Student: The site features a tyrosine almost at the end of the target's chain, beside a helix rich in threonine and glutamine. The target is a bacterial Sce7726 family protein: MKLNQEPTIDINQLRDYSSLFSTKNVAKWLDGDFSLIKTKISRYNETWLDENKSCFDYLRHVYKVLEENYQNEYIFKNTFLNTELSKPPLKEDTKNPDVKWFNEFKVGNSIADLAMFNGKSIAFEIKTEMDSCKRLEAQIKSYTKIFNQVYLIIPESKLSTYDRYDVGIITFNPNQKKFKRRKQSPTYTINPDAIMNILHTSEYRSIVRQHYYSLPKNINSFNQFELCSKLIKDIPIKKLNKYFIHHIKQRNVVSNDVLMFKNFKEFKQLGNALKMTKTQYQTMVTQLKLPIEYNL

The starting design is an 83-residue minibinder: GYEDRLRRFDRAGGDPARFVEDLMREIYQDFYRRFGPEKSRLFLRIYRRKQKLTKRFKKNPKKLKRILESFLYFFLIALEEFS

Computed backbone of the complex, before any changes:
């Protein structure tokens, strides 16, 4: 055993580092509150206080440490968003400026890690080295009723564990830091009952009005779900899919221009999760780049 | 430019808080002219916070200088990021 080899960073430190990349902490940064970052510096990296460095520099350092030692869900999502949007199968959808990305899209009792809506809908479920298959079959059943395609994003080492599921598979090689499509997703047929449970009241009423040119005369707040559900079941599935995608895209009125923004690759998933405008993202980065001594 | 005016802070006669308020206002107005009202909305929040700090520390020249430096360097970084 090599006694003088550089010590492995403590797992508790890695978990603490990873907490910096959460939407709750970023909300404080947008208000100009960097106390959480300064706490981590004081706890783990005290010498950074004596140098002309910024919170931005520190977060990039932390990200690199996480990238090398603790590839959690944030690292997978963020790396995926930085490298895969310009590649098949996503390339053509991502070029459309009206594409909408969602973080943690709820489907019944399941939550898709990422969802993309454009001409078609795609769910992405991330399974890291630290995850189990415990809920996966239920997740797949839920997603395939709503989405046109479903992909698992997994470590390359886990391919044999997940290859048996009837979904697309994208693997990540941590040494090459590259993703590879290993299995193409089937195209699933949406389920109108499942769609109905995802739609908000205003959305399913709008779909009925759009397709049938009116709502039923006797509609009220007590019967609207049942009446609209029956009418939506009669809509041809390809049209219902288009109506559904259109209305889900309207839920995200703020452009996620940050997905196209080249700067600050470490924060792309945070910008996505918070539905930040380009101006909000640029403002946050501007504040983070102040030398720490000027953070008041 | 603004950096030269910041260097004059230590030699400015009269009211240091007034010096900081005047220079910050010029910087904000310059930002507004360059980027327009929509992009300036978030920076107005930052400017207003610096104004409150300036009033709180009006008798502390060291903190007043730091407030001005913070706002000026924010503006200079923003010029790069928004270009």

How do they meet?

Tutor: The binder's third and fourth helices lie against target residues T279 to L296, including that tyrosine, Y294, and also reach D31. All structures and binding changes here come from computation, not measurement.

Student: On the binder, K39 rests on target T279, R45 forms a salt bridge with D31, and R66 hydrogen-bonds to the E293 backbone while touching Y294 and L296. What happens with K39S, R45K and R66K?

Tutor: Binding probably improves, making this mutant the incumbent. The lysines preserve the salt bridge and hydrogen bond, but K66 leaves L296, S39 only grazes T279, and binder F82 loses T279. These contacts don't explain the gain, and no single mutation can take credit.

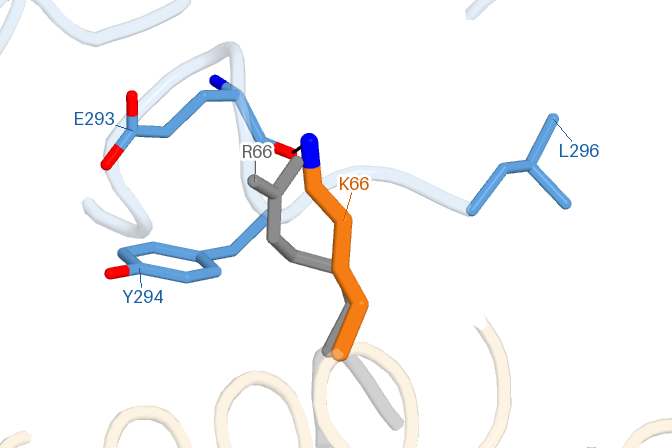
Binder R66K beside target E293, Y294 and L296, with the old side chain gray, the new one orange and target residues blue. These views use one predicted model apiece and draw its polar contacts as dashes; the text follows the consensus of the predictions, so the two can differ.

Student: Binder L42 lies against T279, Q280 and T283, I46 against Q287, and Y73 against Y294. What is the expected effect of L42T, I46L and Y73V?

Tutor: They are expected to diminish binding. T42 retains only T283, and L46 finds no steady partner, although V73 touches both L290 and Y294. Reduced packing along the third helix may be responsible.

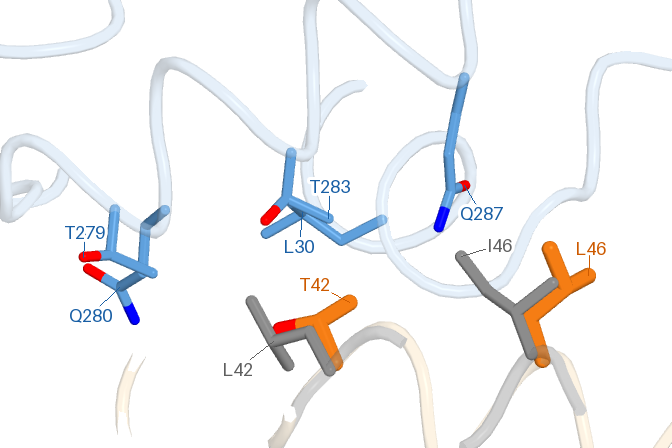
Binder L42T and I46L near target T279, Q280, T283 and Q287.

Student: Binder F82 sits on Q282 and T283. Is the F82L mutant a weaker or stronger partner?

Tutor: Much weaker, it appears, with no reliable bound arrangement predicted. Leucine is still hydrophobic, so the broad, flat ring may be what suits this stretch of helix.

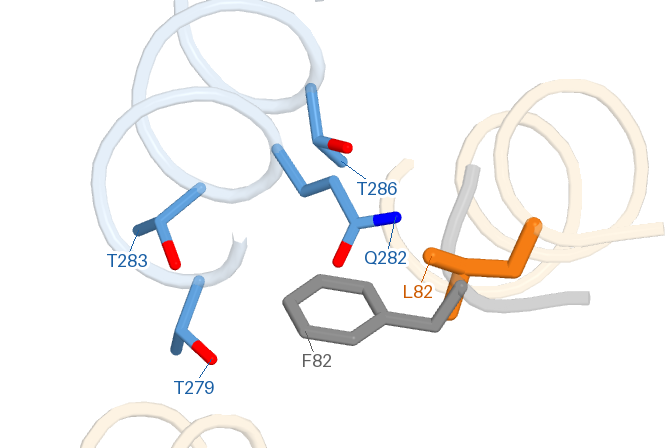
Binder F82L near target Q282 and T283.

Student: Binder L42 covers T279, Q280 and T283. E69 and S70 both touch Y294, with S70 hydrogen-bonding to its backbone. Is binding enhanced by L42A, E69K and S70A?

Tutor: No, it is predicted to be essentially unaltered, so the incumbent stays. A42 keeps only T283, while K69 and A70 still touch Y294, without the hydrogen bond. Neither that bond nor the negative charge seems essential, though the effects could offset one another.

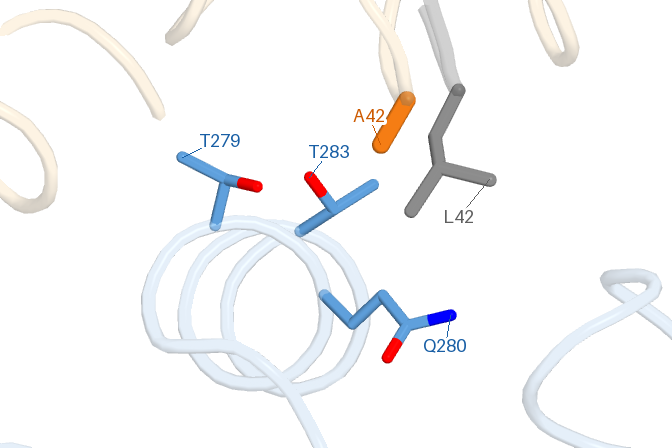
Binder L42A near target T279, Q280 and T283.

Student: Binder Y73 meets Y294, and F74 meets T286 and Q287. E81 lies against V285, forms a salt bridge with K289, and hydrogen-bonds to Q282 through its own backbone. Up, down or flat after Y73I, F74H and E81Y?

Tutor: Sharply down in the prediction, and the binder's placement becomes uncertain. Removing the charge that pairs with K289 could hurt, as could a more polar histidine in the interface, but the causes can't be separated.

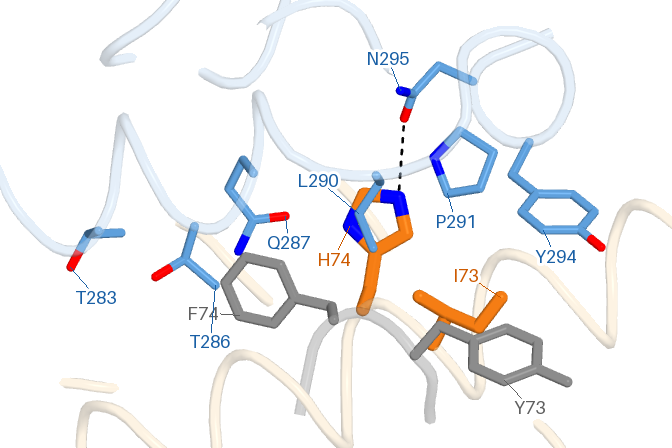
Binder F74H and Y73I near target T286, Q287, L290 and Y294.

Student: Binder R49 hydrogen-bonds to the D31 backbone, E69 touches Y294, and F82 touches Q282 and T283. With R49H, E69Y and F82L, does the binder hold on any differently?

Tutor: Yes, it is predicted to lose hold badly, with no dependable docking. F82L does that alone, so we learn little about the other two mutations.

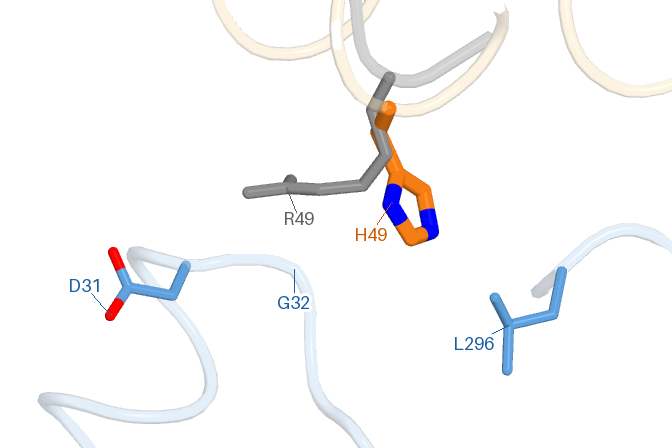
Binder R49H near target D31, with the mutant laid onto the incumbent's pose.

Student: Binder I46 rests against Q287. What happens with I46L alone?

Tutor: Binding probably deteriorates, and L46 again has no steady contact. The two residues are the same size, so isoleucine's branch near the backbone seems better placed to meet Q287. This may also account for the earlier decline alongside L42T and Y73V.

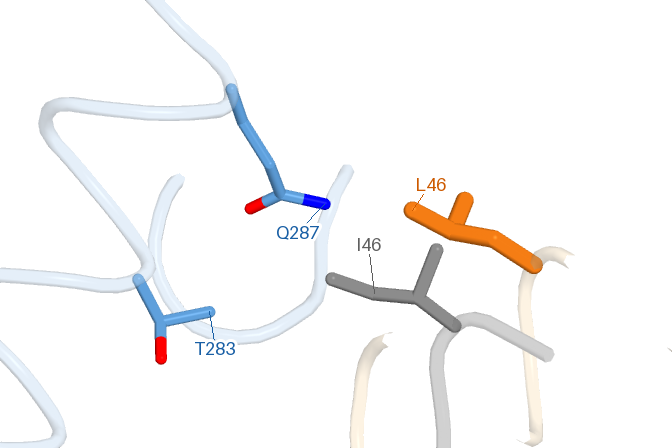
Binder I46L near target T283 and Q287.

Student: Binder F74 lies on T286 and Q287. What should I expect from F74L?

Tutor: It is expected to enhance binding, and this mutant becomes the incumbent. L74 keeps both partners and adds L290, while binder L53 now reaches L296. A smaller hydrophobic side chain may let the helices settle together more snugly.

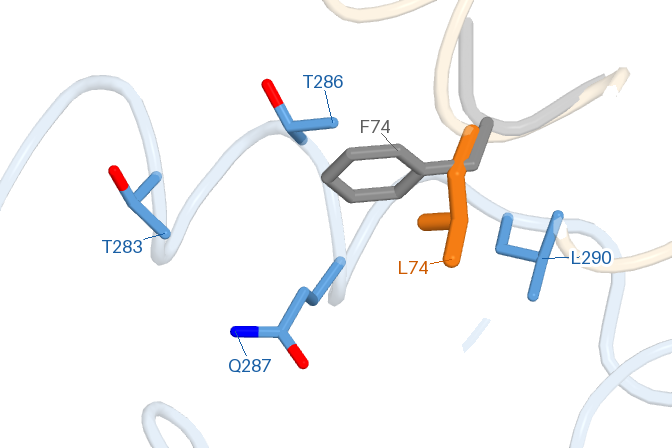
Binder F74L near target T286, Q287 and L290.

Student: Binder L42 still spans T279, Q280 and T283. Does L42G make a weaker or stronger partner?

Tutor: Apparently neither, by prediction, so we keep leucine. G42 just brushes T279 and T283, while binder K66 slips off Y294 and S70 off L296. Despite its contacts, the leucine seems to contribute little, which fits the alanine result.

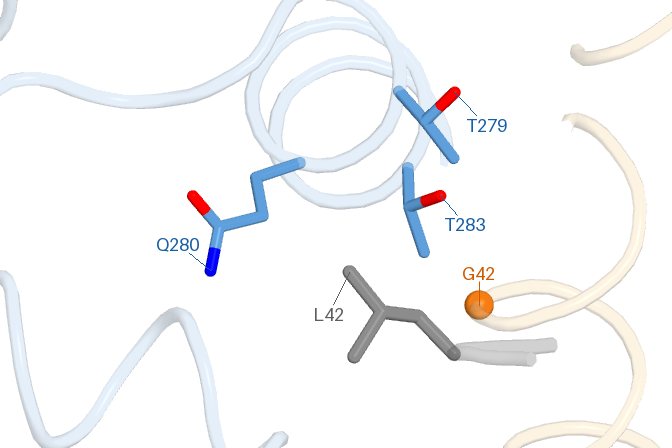
Binder L42G near target T279, Q280 and T283.

Student: Binder I77 nestles among T286, K289 and L290. Is binding enhanced by I77D?

Tutor: No, it is predicted to be greatly diminished, and no trustworthy complex emerges. Although K289 is positive, isoleucine presumably uses its hydrocarbon stem, together with L290. Aspartate would give up that packing and be costly to strip of water.

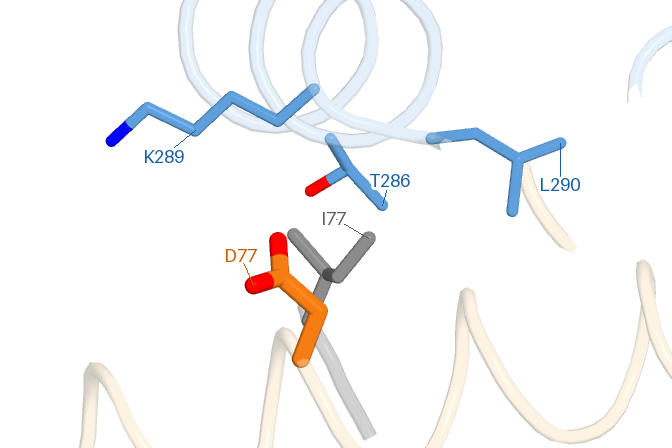
Binder I77D near target T286, K289 and L290, with the mutant laid onto the incumbent's pose.

Student: Binder S39 grazes T279, R49 bonds to the D31 backbone, and K66 bonds to the E293 backbone and touches Y294. Up, down or flat after S39Y, R49N and K66W?

Tutor: Far down, as modelled. Y39 lies against T279 and hydrogen-bonds to Q282, and W66 adds L296 to the lysine's contacts. However, N49 has no steady partner, binder I67 leaves L296, and S70 loses its hydrogen bond. Asparagine may be too short for D31, or the rings may disturb their neighbours. Either way, new contacts need not mean a better design.

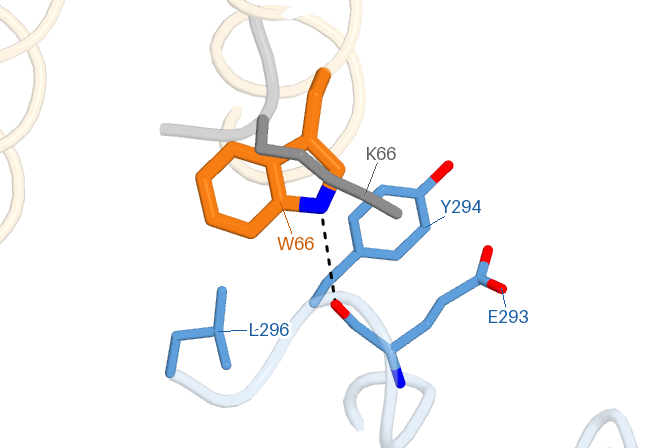
Binder K66W near target E293, Y294 and L296.

Student: Binder S70 hydrogen-bonds to the Y294 backbone and touches Y294 and L296. With S70N, does the binder hold on any differently?

Tutor: Not really; the prediction is about the same, and serine stays. N70 keeps the hydrogen bond and L296. Binder R49 gains a salt bridge with D31 and K50 reaches L296, while L53 and K66 lose their contacts. The gains and losses may roughly cancel.

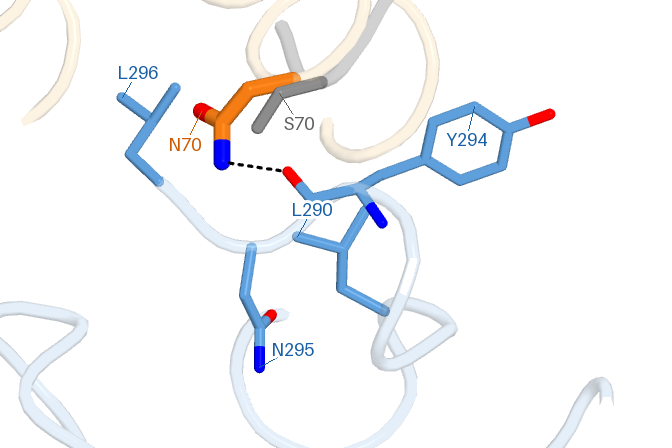
Binder S70N near target Y294 and L296.

Student: Binder I67 touches L296, I77 touches T286, K289 and L290, and F82 touches Q282 and T283. What happens with I67F, I77T and F82N?

Tutor: Binding probably deteriorates a great deal, and the binder shifts position. F67 hardly reaches L296, T77 keeps only T286, and N82 hydrogen-bonds to T279 instead. Lost hydrophobic packing at 77 and 82 is a plausible cause, consistent with the single mutations there.

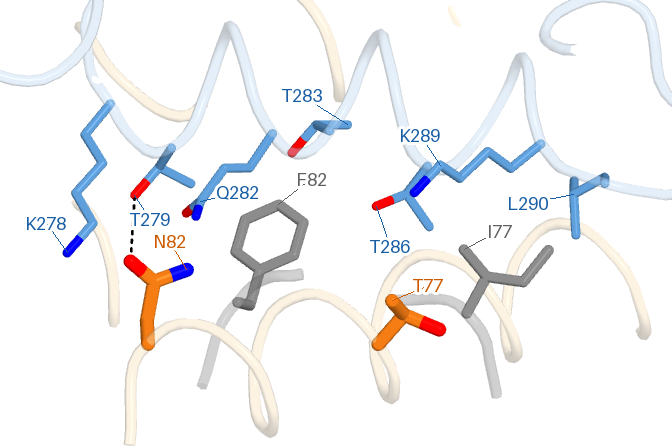
Binder F82N and I77T near target T279, Q282, T283, T286, K289 and L290.

Student: Binder K66 and S70 bond to the backbones of E293 and Y294 respectively, and E81 pairs with K289 beside Q282 and V285. What is the expected effect of K66A, S70W and E81W?

Tutor: They are expected to diminish binding severely, leaving no convincing bound structure. Tryptophan may not fit where serine, alanine and asparagine do, and the K289 salt bridge is impossible without the acid. Either could contribute, as could K66A.

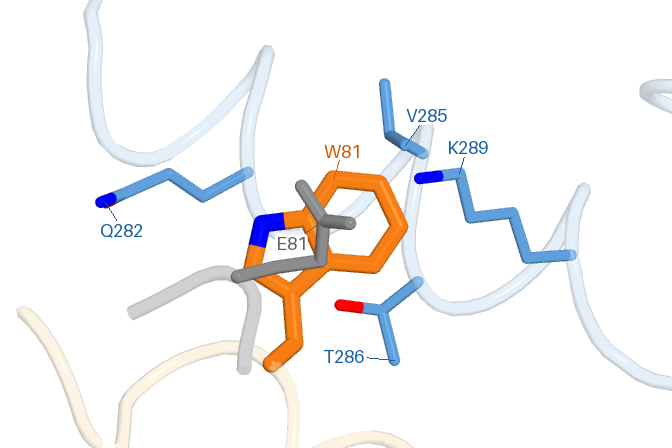
Binder E81W near target Q282, V285 and K289, with the mutant laid onto the incumbent's pose.

Student: Binder A78 makes only glancing contact with T286. Is the A78Q mutant a weaker or stronger partner?

Tutor: Far weaker, it appears, with no credible placement predicted. Alanine probably fills a narrow gap between the helices, where glutamine would push them apart. Light contact does not guarantee spare room.

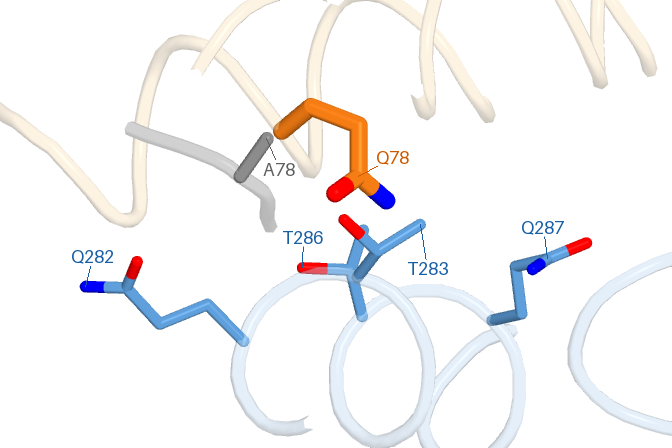
Binder A78Q near target T283 and T286, with the mutant laid onto the incumbent's pose.

Student: Which design comes out best overall?

Tutor: The one carrying K39S, R45K, R66K and F74L, predicted to bind far better than the start, with a confidently modelled interface: GYEDRLRRFDRAGGDPARFVEDLMREIYQDFYRRFGPESSRLFLKIYRRKQKLTKRFKKNPKKLKKILESFLYLFLIALEEFS

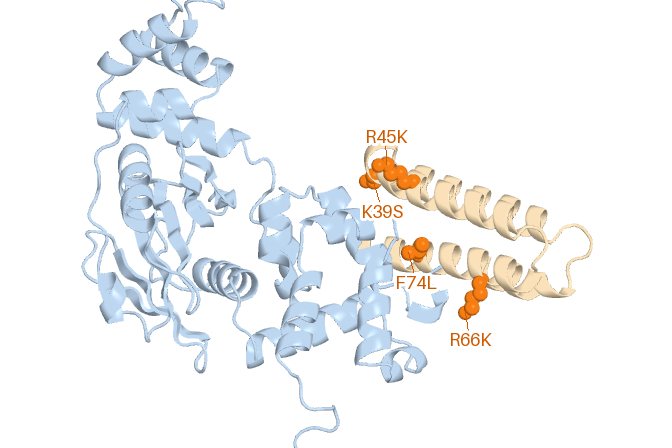
The final complex, with the target pale blue, the binder pale orange and side chains that differ from the start as orange spheres.

Student: So what does this target want from a binder?

Tutor: The predictions favor a closely fitted, mostly hydrophobic face against target Q282 to L290. On the binder, that means leucine at 74, isoleucine at 77, tiny alanine at 78 and phenylalanine at 82, supported by isoleucine at 46. Keeping E81 opposite K289 and R49 opposite D31 looks prudent, although neither is ever changed alone. Around target Y294, position 70 accepts small side chains and 69 seems to tolerate either charge, while 42, across the site, can shrink with little effect. The predictions argue against charge at 77, bulk at 78, losing the ring at 82, and assuming that leucine can stand in for isoleucine at 46.